The target is the glycerol-3-phosphate regulon repressor from Pseudomonadota.

Target sequence: MLTSQRKKIILEKLAQDGQVLAKQLSEMFGLSEDTLRRDLRELDSEGLLQRVHGGALPVSPAIGTFAERNGQESAAKRAIAKAAAAMIIPGQVVIIDGGTTSAELVKQLPPTLEATIVTHSPSVAVGLVEHPKVEVILIGGRLYKHSIVSVGAAAVEAMSHIRADIYFMA

Starting binder: MSRYERFLRNLSPEQLAETEAAIRRGAPVMIVLRREPDGRTFVTAIFIDPDGELPTFEGEADEFPN

Every structure and every change in binding described here is a computed prediction, not a measurement.

Relative to the starting design, would Phe47Met be expected to raise or lower binding to the target?

Prediction: Raise it greatly, most likely. The binder's loop residue Phe47 lies against the target's Ile80, Ala83, Ala84 and Met87, whereas methionine only grazes Ile80. The neighboring binder residue Ile46 now reaches Ile80 and Ala84, so removing the rigid ring may let the binder settle differently against this hydrophobic helix. The substitution is kept.

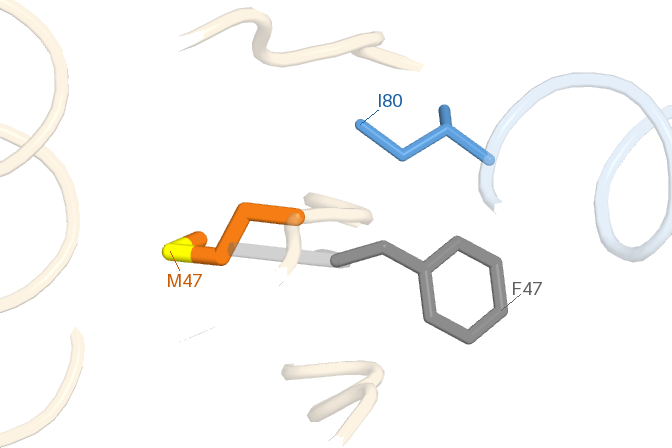
Phe47Met beside target Ile80, with the old side chain overlaid in gray, the new one in orange and the target in blue. Only one of the repeated predictions is pictured each time, with dashes for its possible hydrogen bonds; the discussion ignores those that don't recur across predictions.

Would the Glu18Gln+Leu33Val mutant bind the target more weakly than the best design so far, or more strongly?

Prediction: More strongly, most likely. In the binder's second helix, position 18 gives up salt bridges to target Arg41 and Arg51. On its first strand, Val33 keeps the backbone hydrogen bond to target Tyr167 but loses leucine's contact with target Met169, which binder Arg3 and Pro65 now touch. That rearrangement may help, but neither substitution can be credited alone. Both carry forward.

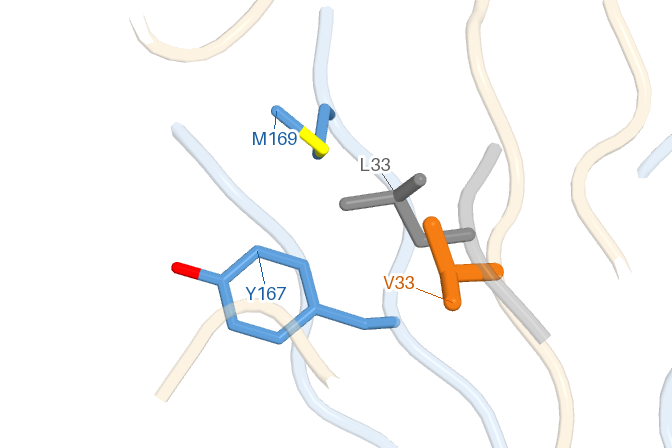
Leu33Val with target Tyr167 and Met169.

In which direction does the predicted affinity move with Phe7Trp?

Prediction: Nowhere much. Either ring at this position in the binder's first helix rests on target Met169, so the larger one seems to add little. Phe7 stays.

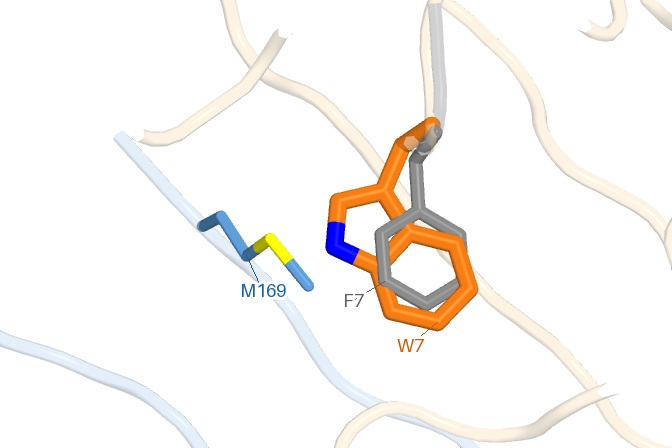
Phe7Trp, old and new overlaid, with target Met169.

Would Ile31Val+Ile48Val be expected to raise or lower binding?

Prediction: Raise it, most likely. On the binder's strand, Val31 preserves both the backbone hydrogen bond and the side-chain contact with target Met169. In the loop, Val48 still touches target Ala76 but lets go of Ala79 and Ile80, while binder Met30 regains contact with Ile80. Smaller side chains may allow a closer fit. This pair joins the best design so far.

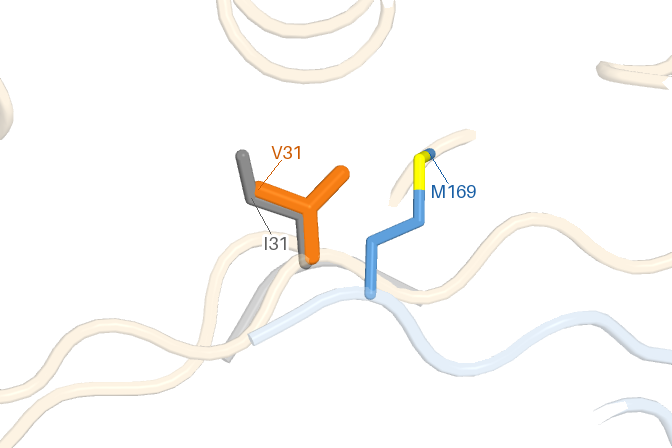
Ile31Val, old and new overlaid, with target Met169.

Would the Tyr4Phe+Gln18Glu mutant bind more weakly or more strongly?

Prediction: Probably neither; the two are roughly equal. Binder Phe4 covers target Met169 and Ala170 as tyrosine does, suggesting that the hydroxyl is dispensable. Glu18 trades glutamine's contacts with target Arg41 and Ser45 for a salt bridge to target Arg51, with no net gain for the pair. Neither is adopted.

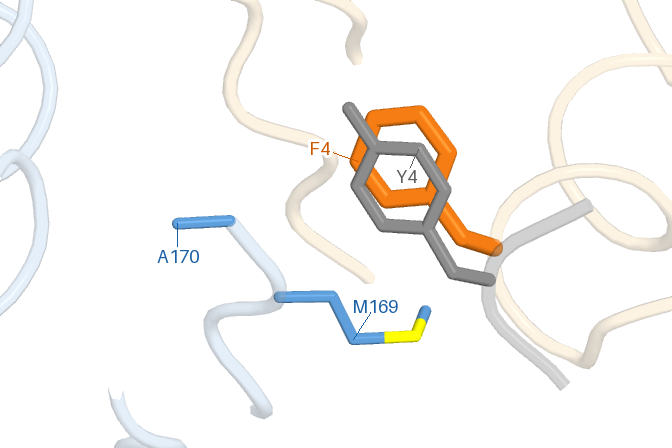
Tyr4Phe with target Met169 and Ala170.

Which way does the predicted affinity go with Arg25Gly+Val31Asp?

Prediction: Sharply downward. Glycine removes the binder helix's salt bridge to target Asp44 and its contact with Gln50. Asp31 keeps the backbone bond to target Met169 but no longer nestles against it, and binder Tyr4 and Phe7 lose that methionine too. A charge probably suits this nonpolar cluster poorly, though the missing salt bridge may share the blame. Both are discarded.

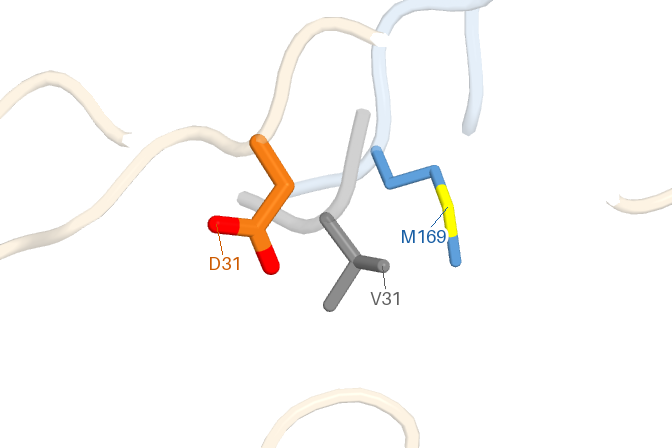
Val31Asp with target Met169.

Should Arg24Gly+Asp51Tyr be expected to raise or lower binding?

Prediction: Neither; it would likely leave binding unchanged. Binder Arg24 only brushes target Asp44 and Gly47, so glycine has little to lose. The binder's loop residue Asp51 touches target Arg37 and forms a salt bridge with target Arg51, while tyrosine finds no lasting partner. The pair is set aside.

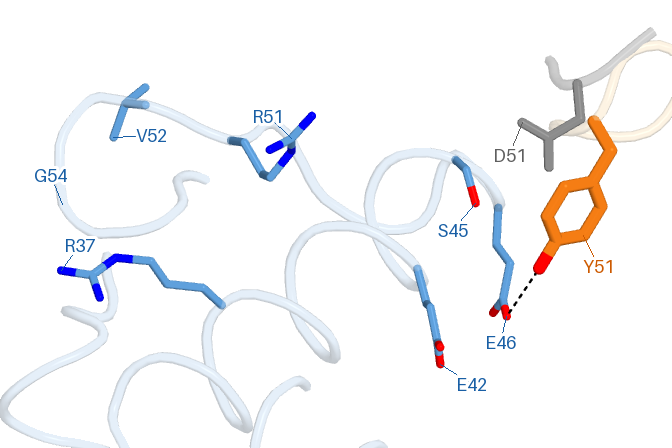
Asp51Tyr with nearby target residues, including Arg37, Arg51 and Val52.

Would the Asp51Ala mutant bind more weakly or more strongly?

Prediction: Probably about equally. Alanine gives up the same contacts with target Arg37 and Arg51, this time with no second substitution to compensate. The salt bridge seems to contribute little, perhaps because water solvates these charges about as well. Asp51 remains.

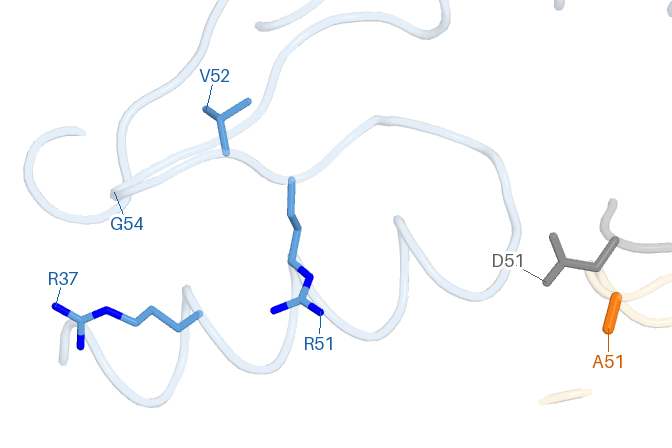
Asp51Ala with target Arg37, Arg51, Val52 and Gly54.

Where does Pro28Val+Phe64Ile take the predicted affinity?

Prediction: Far downward. In a binder loop, Val28 keeps proline's contacts with target Ala76, Lys77 and Ile80 and adds Glu73 and Thr101. Near the binder's C-terminus, Phe64 lies along target Ala164 through Tyr167, but isoleucine makes no stable contact, and binder Pro65 and Asn66 also lose contacts. A loosened tail is a plausible cause, although losing proline's rigidity could matter too. Neither is kept.

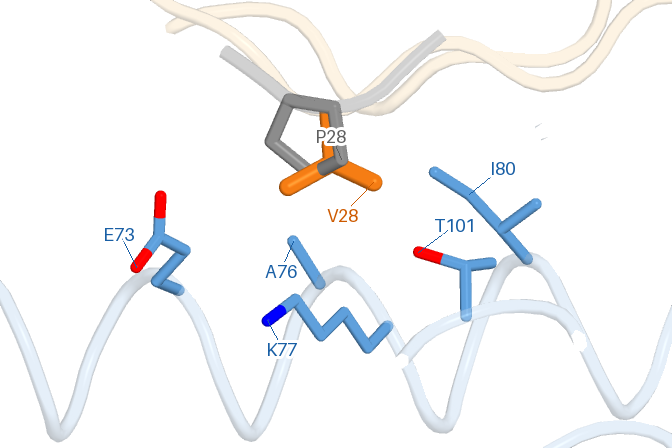
Pro28Val with target Glu73, Ala76, Lys77, Ile80 and Thr101.

Would Met30Phe+Arg34Trp be expected to raise or lower binding?

Prediction: Lower it, most likely. Binder Met30 sits among target Ile80, Thr101, Leu105 and Phe168, and phenylalanine additionally reaches Ala84, Ser102, Met169 and Ala170. Along the same strand, Trp34 adds target Met87 to arginine's contact with Ile166. Binder Pro28, however, loses Ile80. The rings may crowd the interface, so touching more residues need not mean fitting better. The pair is dropped.

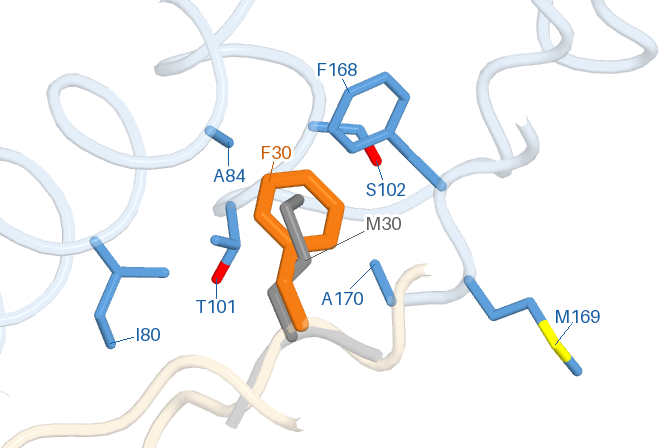
Met30Phe with surrounding target residues, including Ile80, Thr101 and Phe168.

Would the Arg35Val+Phe64Trp mutant bind more weakly or more strongly?

Prediction: Much more weakly, most likely. Arg35, on the binder's first strand, lies against target Arg163 despite their like charges and hydrogen-bonds to the backbone of Ala164. Valine loses both interactions, though it touches Ala164 and keeps the backbone pairing with Asp165. Trp64 fails to hold phenylalanine's place, suggesting that an aromatic ring alone is not enough. Neither goes forward.

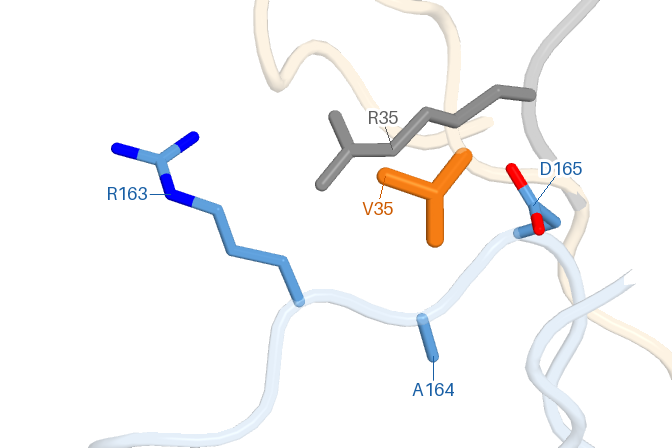
Arg35Val with target Arg163, Ala164 and Asp165.

In which direction does the predicted affinity move with Arg35Trp+Val48Leu?

Prediction: Steeply downward. Binder Leu48 touches target Ala76 just as valine does. Trp35 forfeits the hydrogen bond to target Ala164 and spreads over Ala164 through Tyr167, while binder Phe64 loses Ala164 and Asp165. The two rings probably compete for one surface. The best design so far stands.

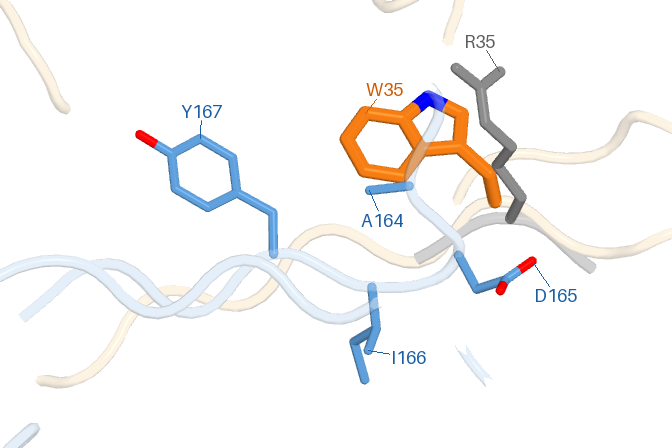
Arg35Trp, old and new overlaid, with target Ala164 through Tyr167.

Would Arg34Asp+Pro50Ala be expected to raise or lower binding?

Prediction: Lower it considerably, most likely. Binder Asp34 still touches target Ile166, but Ala50 loses the loop proline's contacts with target Arg51 and Val52. The whole binder shifts, and its Pro28 and Ile46 leave target Ile80. A negative charge near target Asp165, a floppier loop, or both could be responsible. Both substitutions are discarded.

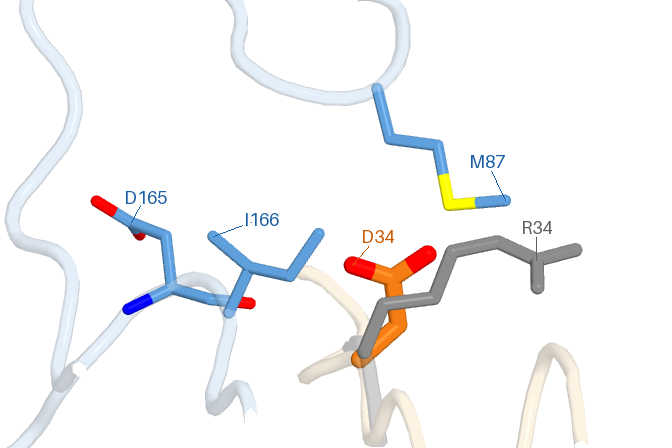
Arg34Asp with target Met87, Asp165 and Ile166.

Would the Arg35Asn+Phe64Leu mutant bind more weakly or more strongly?

Prediction: More weakly, most likely. Binder Asn35 preserves the hydrogen bonds to target Ala164 and Asp165, though not the contact with Arg163. Leu64 has no persistent contact, and binder Asn66 loses its bonds to the backbone of target Met159 and Ile162. The retained hydrogen bonds may soften the loss, but the two effects cannot be separated. Neither is retained.

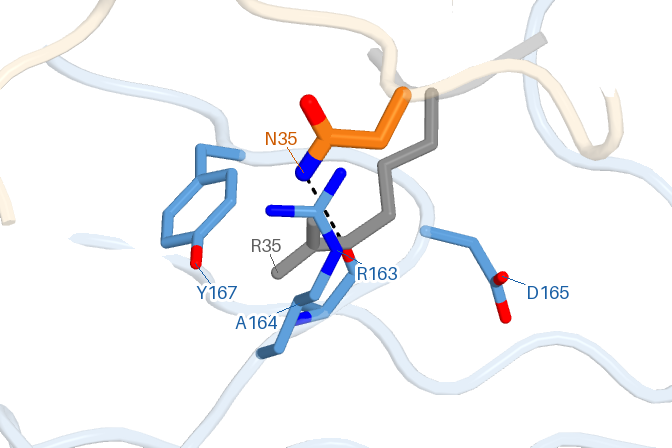
Arg35Asn with target Arg163, Ala164, Asp165 and Tyr167.

Which way does the predicted affinity go with Arg35Leu?

Prediction: Downward. Leucine keeps only the backbone pairing with target Asp165, losing the contact with Arg163 and the hydrogen bond to Ala164. As a lone substitution, it suggests that arginine's reach and hydrogen bonding outweigh any repulsion from Arg163. The binder keeps Arg35.

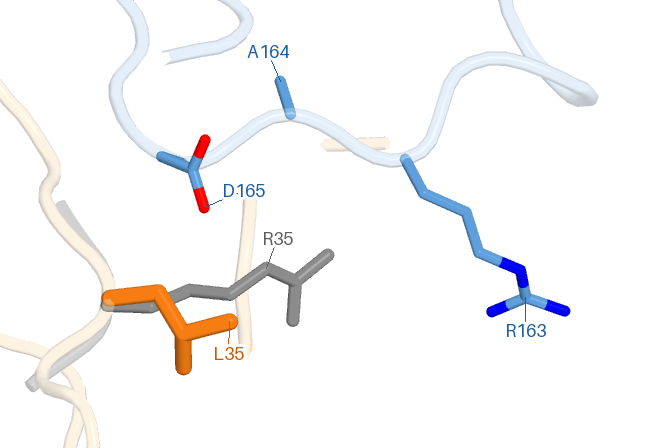
Arg35Leu with target Arg163, Ala164 and Asp165.

Should Arg34Leu+Arg35Trp be expected to raise or lower binding?

Prediction: Lower it greatly, most likely. Binder Leu34 adds target Met87 to the contact with Ile166. Trp35 again lacks the Ala164 hydrogen bond, and binder Phe64 again loses target Ala164 and Asp165. Seeing this with a different partner substitution points toward tryptophan, without isolating it. The pair is not adopted.

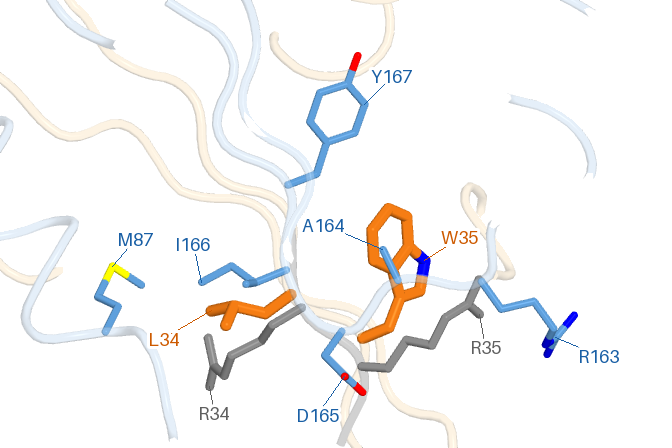
Arg34Leu+Arg35Trp with target Met87 and Arg163 through Tyr167.

The best design overall is therefore Glu18Gln+Ile31Val+Leu33Val+Phe47Met+Ile48Val. It has a confidently modelled interface and is predicted to bind far better than the starting design.

Final binder: MSRYERFLRNLSPEQLAQTEAAIRRGAPVMVVVRREPDGRTFVTAIMVDPDGELPTFEGEADEFPN

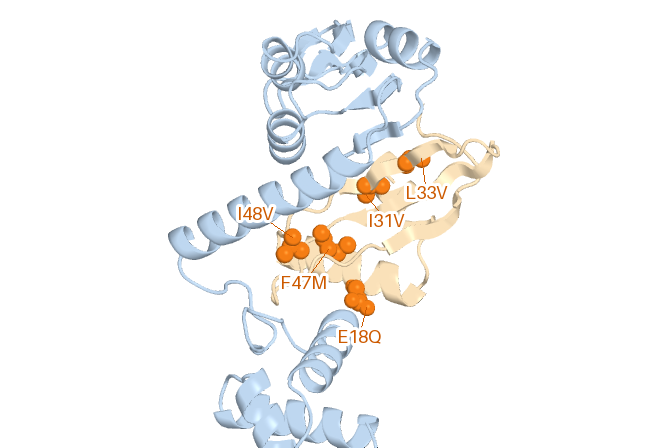
The final complex, with the target in pale blue, the binder in pale orange and the substituted side chains as orange spheres.

What, then, does this target want? The predictions favor a binder strand whose positions 31, 33 and 35 pair with the backbone of target Met169, Tyr167 and Asp165. They favor nonpolar cover for Met169, from rings at binder positions 4 and 7 and a compact valine at 31. Around the target's Ile80 helix, they favor moderate hydrophobic side chains such as binder Met30, Ile46 and Val48, with methionine rather than phenylalanine at 47.

Near target Arg163 through Tyr167, the predictions favor binder Arg35 and Phe64, although Phe64 is only ever replaced alongside another residue. Binder Arg25 and Pro50 look worth keeping, with the same caveat, while positions 24 and 51 appear tolerant. The changes to avoid, on these predictions, are aspartate at 31 or 34, bulky rings at 30, 34 or 35, and anything that loosens the binder's C-terminal tail.